# A nanobody against a halobacterial Fic protein

The target is the filamentation induced by cAMP protein Fic from Halobacteria, possibly a single domain of it. The site spans a helical surface, nearby loops and a strand residue.

Target sequence: MVAVLSAWCAVTDNEAHQRANLTVDLREDYQQRYQSERSGNILQLVMQLFEDPYLDVNTAADWLDVEYSTENRLVGQLEEDGILEELTRKKRNRFYRASEVFEIINKPIDQL

Starting nanobody: QVQLVESGGRLVQTGGSLRLSCAASGDTVSDYDMGWFRQAPGKEREFVAAIRSGSGRPYYADSVAGRFTISRDNAKNTVALQMNSLKPEDTAIYYCAAKDGSSHDDDFDYWGQGTQVTVSS

A model of the two together, with the target as the first chain:
């Protein structure tokens, strides 16, 4: 009984450590890609995706307090770079997911 | 596919107010990012204001922030620009424009013919 419970806890801890390591690696990759940008806006937005991997354009505008064209460019750049994937196919209320972050949280560890 | 017609441009004194209207036909304004641009003689066309598709979040150029208000009336299928505290440098042809909300670029695809605003001292 005790040995079985201890083994189960060890398996659970190992998977959590693997996901944490994958998250750190991805975060470092994103930081390296964007840390040299002239403005901190894109790095700030990308790091926020680790807190919440979902984004709509109104949320981005509220966080960054940037002009219309700047917001469009940042979101468009992140989609082109593969950081964001659009989940909607609408002309309005466009909604995005950071799919690499989402997959670390949700996919079985052996599929990552 | 959306057609845009501006109205309301006229001569007004410095410090005055003016409301521009943009009537849309052929499609629903809330499906587009709607914008106002202006062009003074000898200058490049410049951004004035936009209203985001769906949500209706407004954006303003620094030169007009606090003085101009963009709004959308979905029932009338119109976009308006309320212009207060007008200055001579606000003199321009004002254009209504629409951008497909599914696009990331800043290129507005549909344009009205423009309405002249002249601010005298």

The target's helices present Y68, E71, N72 and V75, while one loop carries positively charged K90, K91, R92 and R94. Numbering is sequential along each chain, without an antibody scheme. All structures and binding effects here are computed; none are measured. Each variant is built on and compared with the incumbent, the best design so far.

## The Y68 surface and the basic loop

Gain, loss or no change from Y59->S in CDR2? A loss is predicted. The binder's tyrosine lies against target E67 and Y68 and hydrogen-bonds to E71. Serine is probably too short to do either, and the variant cannot be placed reliably on the target.

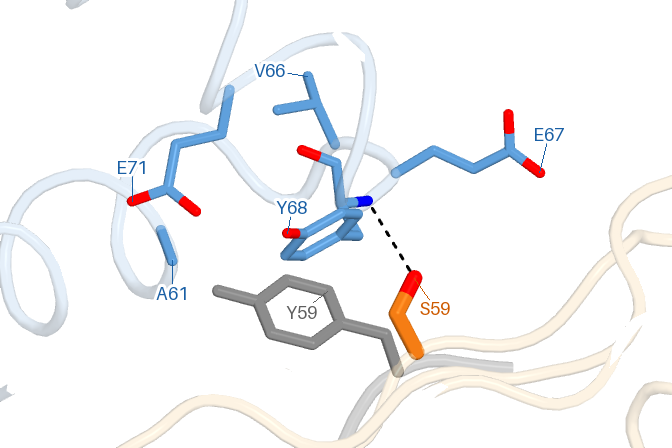
Y59->S near target E67, Y68 and E71, with the old side chain gray, the new one orange and target residues blue. In every panel, a dashed line is a polar contact in that particular model; the text follows the consensus of the predictions, so the two can differ.

Is G101->Y in CDR3 expected to increase affinity? No; little change is expected. A backbone hydrogen bond to target R94 gives way to packing against E86 and R94. Other contacts disappear, including the bond from binder S30 to target R92, so gains and losses may cancel. The glycine stays.

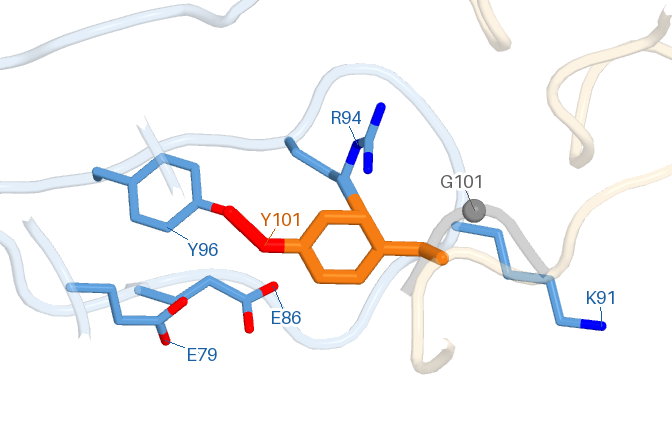
G101->Y near target E86 and R94.

Does the nanobody bind better with F108->I in CDR3? No, it is predicted to bind worse. The phenylalanine rests against target Y68, an aromatic pairing that branched isoleucine may be unable to copy. The variant's binding geometry is uncertain.

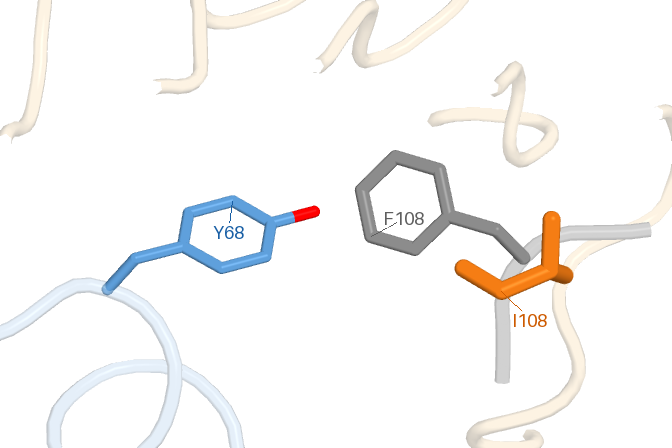
F108->I beside target Y68, overlaid on the incumbent's pose.

Does D31->F in CDR1 improve binding, or is it a liability? It is a predicted liability. The aspartate touches target K91 and forms a salt bridge with R92. No dependable complex emerges with phenylalanine, plausibly because this basic loop loses a negative partner.

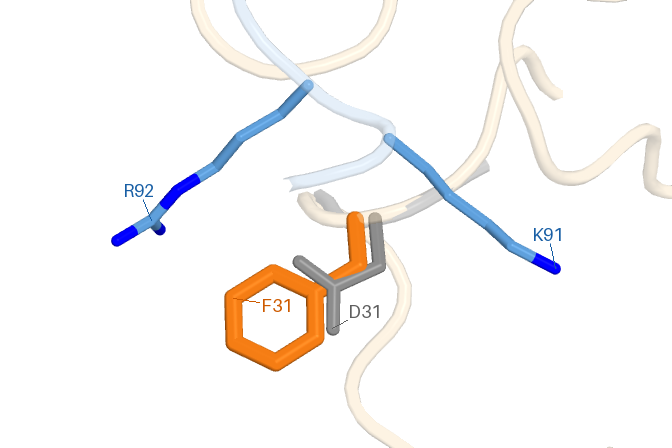
D31->F beside target K91 and R92.

Does S53->V/R57->Y in CDR2 push affinity up or down? Down, by prediction. Binder S53 hydrogen-bonds to the backbone of target K91, and binder R57 forms a salt bridge with target D62. Valine lacks the hydroxyl and tyrosine the charge, but the variant's placement is unclear and neither substitution can be blamed alone.

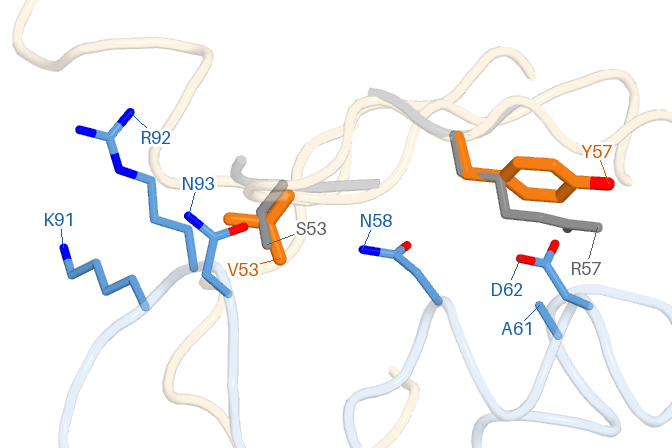
S53->V/R57->Y near target A61, D62, K91 and R92, overlaid on the incumbent's pose.

## CDR3 and its neighbors on the target

Would S102->G hurt the binder's grip? No, predicted binding holds steady. Both residues only graze target K90, K91 and R94, which suggests the serine side chain contributes little. A hydrogen bond appears between binder K99 and target Y68 without evident benefit, and the starting design remains the incumbent.

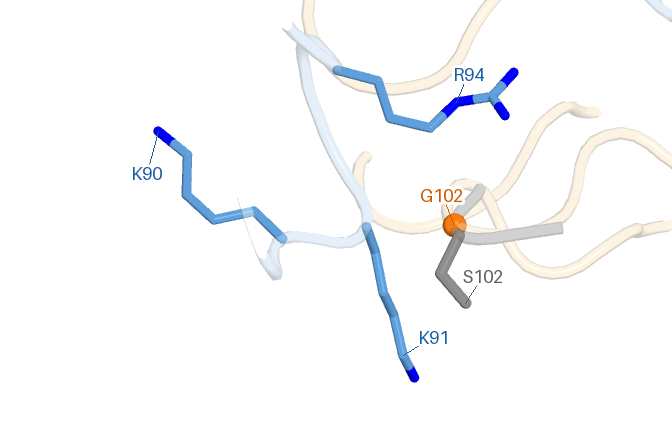
S102->G near target K90, K91 and R94.

Gain, loss or no change from S102->D/H104->W? A predicted gain, and both substitutions are carried forward. Like histidine, tryptophan lies against target V75, G76 and Y96 and hydrogen-bonds to E79. It also reaches V57 and N72, bonds to Y96, and trades a hydrogen bond to R94 for packing.

The larger ring may fill this partly nonpolar patch better. Binder D102 makes little contact, though its charge could suit nearby target K91 and R94, so credit belongs to the pair. The gain comes despite a lost salt bridge between binder D27 and target K91.

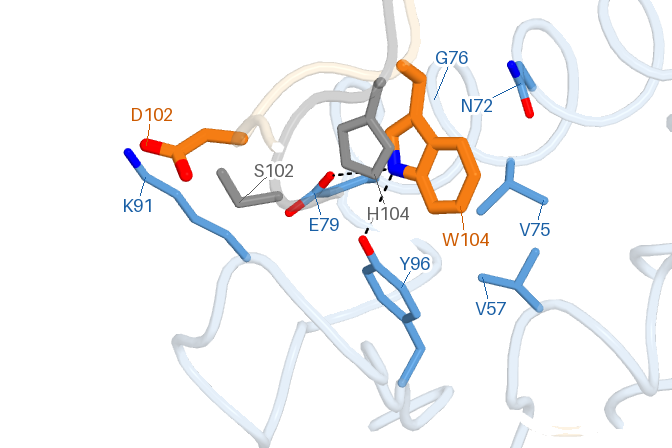
S102->D/H104->W among target V57, N72, V75, G76, E79, K91 and Y96.

Is F108->K expected to increase affinity? No; a large decrease is expected. A flexible, charged chain replaces the ring that meets target Y68, and no trustworthy arrangement is found. As with isoleucine, lost aromatic packing is a likely cause.

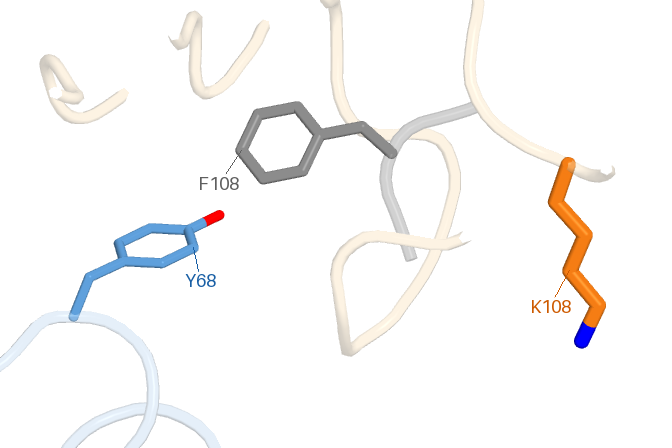
F108->K beside target Y68, overlaid on the incumbent's pose.

Does the nanobody bind better with D105->S? Yes, better in the prediction, and this variant becomes the incumbent. Both side chains merely brush target N72, so direct contacts do not explain the gain. Binder D102 acquires a backbone hydrogen bond to target R94, hinting that the acidic CDR3 settles differently with one charge removed.

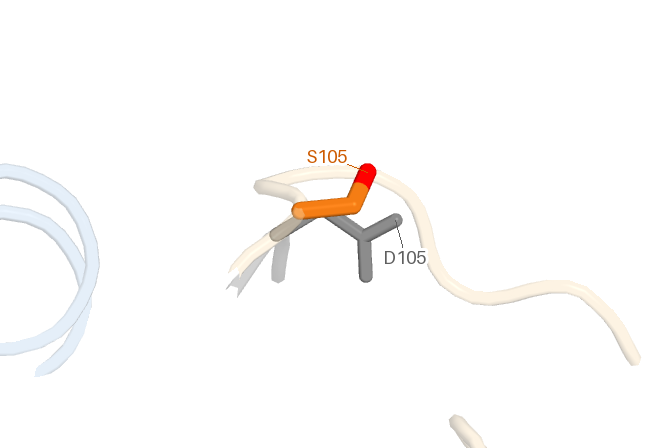
D105->S, with no target residue close enough to be drawn.

## The CDRs across the helical face and its borders

Does D33->M/R52->S, in CDR1 and CDR2, improve binding, or is it a liability? It is a severe predicted liability. Both original residues press against target Y68, and binder D33 also hydrogen-bonds to it. Binder R52 adds a salt bridge to target E71 and a hydrogen bond to N72. The variant has no reliable placement, probably because the pair dismantles this polar network.

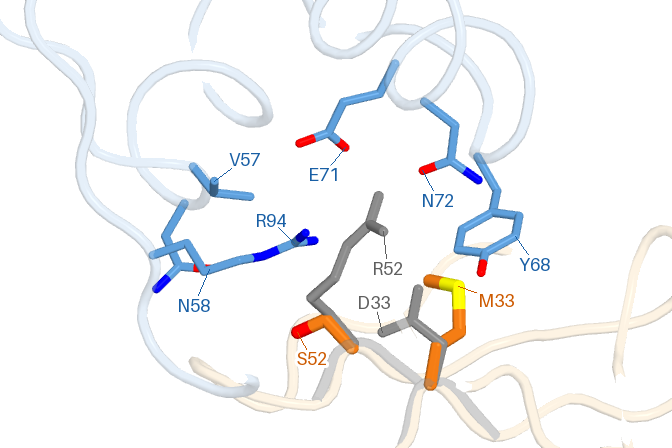
D33->M/R52->S near target Y68, E71 and N72, overlaid on the incumbent's pose.

Does D33->A/F108->V, in CDR1 and CDR3, push affinity up or down? Far down, as computed. Both positions flank target Y68, and shrinking them presumably leaves its ring poorly enclosed and short of a hydrogen-bond partner. The complex is uncertain, and the two effects cannot be separated.

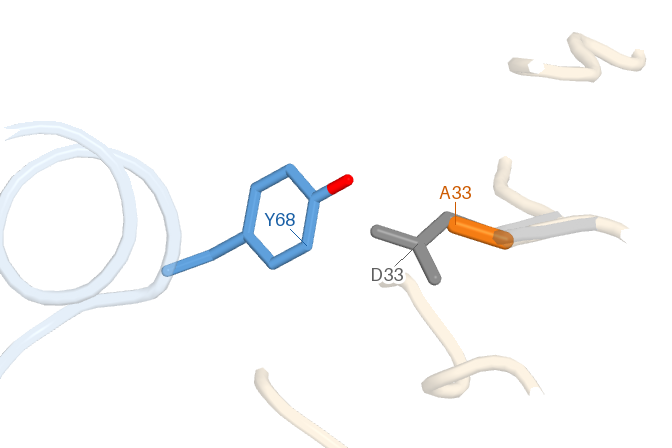
D33->A beside target Y68, overlaid on the incumbent's pose.

Would D102->S/W104->H in CDR3 hurt the binder's grip? Yes, predicted binding weakens greatly. Histidine hydrogen-bonds to target E79, R94 and Y96 but gives up tryptophan's packing against V57, N72, V75, R94 and Y96. Binder position 102 also loses its backbone bond to target R94. Extra polar contacts apparently cannot compensate, though this reversal again tests the pair together.

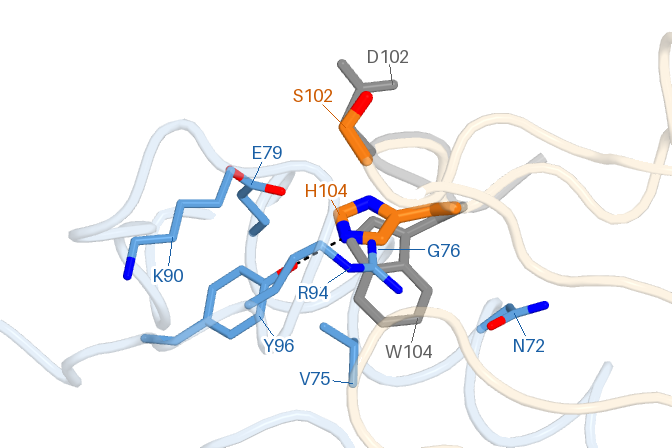
D102->S/W104->H among target N72, V75, E79, R94 and Y96.

Does the current incumbent bind better with F108->I? No, it is predicted to bind far worse. Once again the ring beside target Y68 is gone and the binding geometry is in doubt. The substitutions adopted elsewhere in CDR3 do not seem to make that ring dispensable.

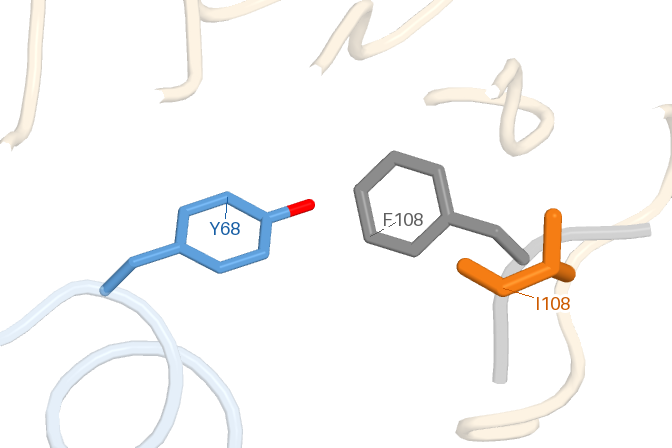
F108->I and target Y68, overlaid on the incumbent's pose.

Gain, loss or no change from G54->R in CDR2? A large predicted loss, with no convincing docked arrangement. Glycine only skims target R92 and N93, so lost contacts explain little. Arginine may crowd the basic loop, be repelled by it, or distort a turn that needs glycine's flexibility.

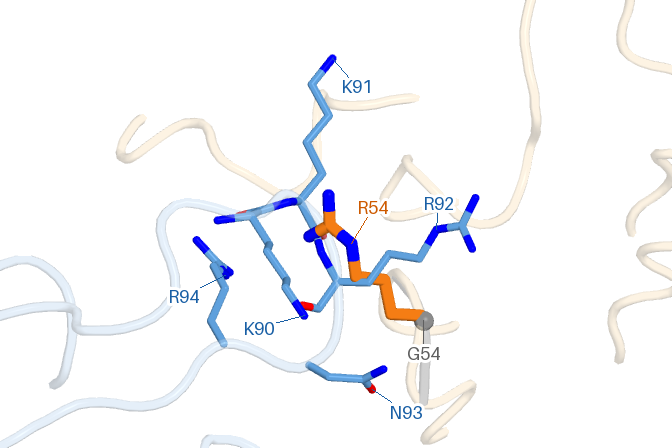
G54->R near target K91, R92, N93 and R94, overlaid on the incumbent's pose.

Is Y59->R in CDR2 expected to increase affinity? No; a steep decrease is expected. In the incumbent, tyrosine lies against target Y68 and E71 and hydrogen-bonds to the latter. Arginine could in principle pair with that glutamate, yet the variant cannot be positioned with confidence. Alongside the serine result, this suggests the position needs a ring bearing a hydroxyl.

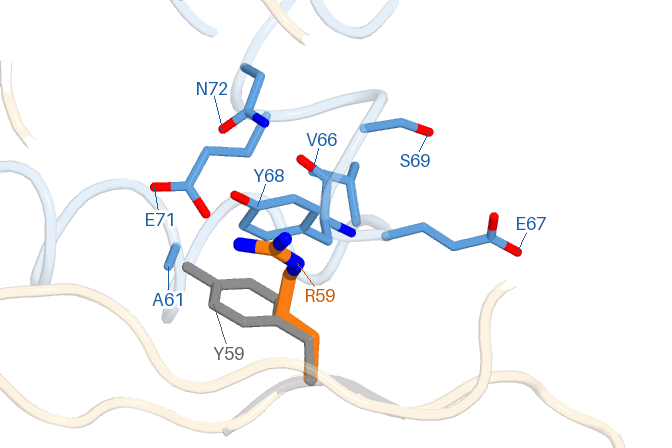
Y59->R near target E67, Y68 and E71, overlaid on the incumbent's pose.

## CDR1 and CDR3 at the margins

Does S30->D in CDR1 improve binding, or is it a liability? It improves predicted binding and joins the incumbent. Serine's hydrogen bond to target R92 becomes a salt bridge with added packing, which likely suits the basic loop. Meanwhile, binder R57 takes over from S55 in hydrogen-bonding to target N58.

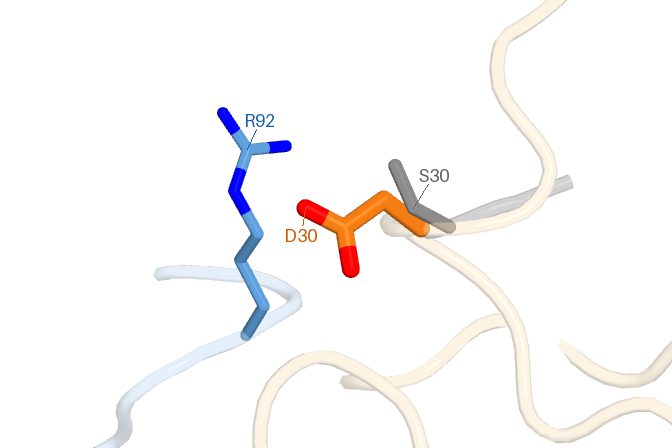
S30->D beside target R92.

Does S103->K in CDR3 push affinity up or down? Neither direction, the prediction suggests, so serine stays. Both residues have only glancing contact with target R94, and lysine can perhaps keep its charge in solvent. A new hydrogen bond from binder K99 to target Y68 brings no evident advantage.

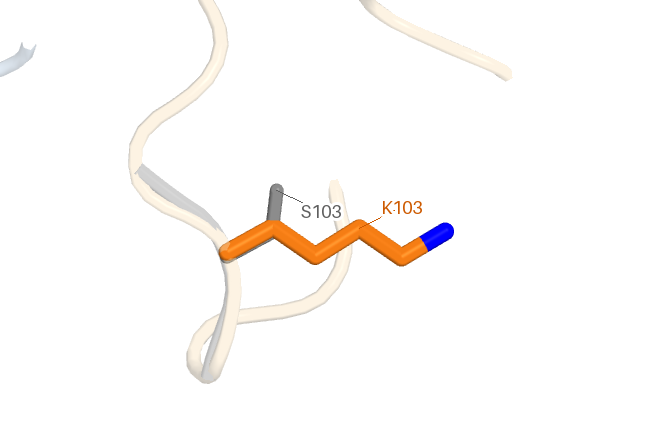
S103->K, with no target residue close enough to be drawn.

Would K99->L in CDR3 hurt the binder's grip? No, binding is expected to hold steady. Neither side chain does much with target Y68 or N72, and the loss of binder D106's hydrogen bond to target N72 appears tolerable. The incumbent is unchanged.

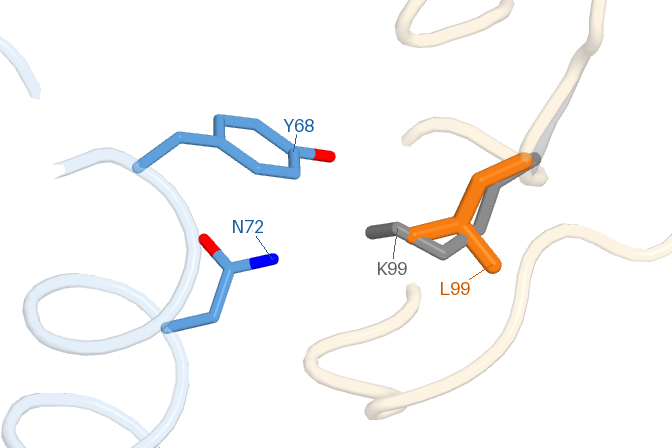
K99->L near target Y68 and N72.

## The whole interface

The best design carries S30->D/S102->D/H104->W/D105->S. It is predicted to bind far better than the starting nanobody, and its interface is modelled with confidence.

Final sequence: QVQLVESGGRLVQTGGSLRLSCAASGDTVDDYDMGWFRQAPGKEREFVAAIRSGSGRPYYADSVAGRFTISRDNAKNTVALQMNSLKPEDTAIYYCAAKDGDSWSDDFDYWGQGTQVTVSS

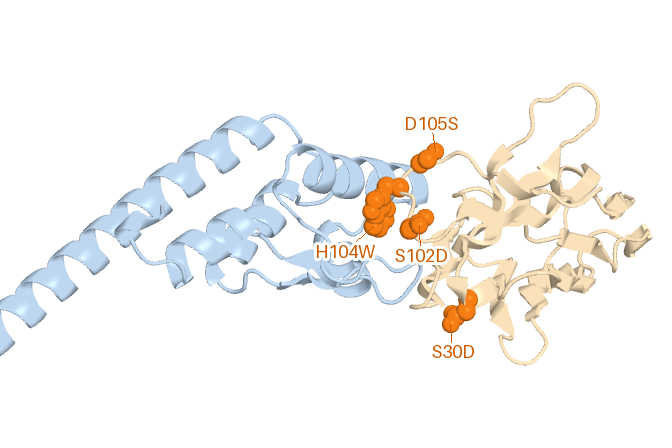
The final complex, with the target pale blue, the binder pale orange and side chains that differ from the start as orange spheres.

What does this target want from a binder? The predictions favor enclosing target Y68 with the binder's aromatic Y59 and F108 and polar D33 and R52, alongside framework F47 and A50, which are never varied. At the patch around target V75 and Y96, they favor the broad ring of binder W104, together with D102 and a small, neutral S105. Facing target R92, they favor aspartates at binder positions 30 and 31.

The predictions argue against removing the rings at binder positions 59 and 108, putting phenylalanine at 31 or arginine at 54, or giving up the polar contacts of S53 and R57 together. The substitutions tried at binder positions 99, 101 and 103 are tolerated but offer no predicted gain.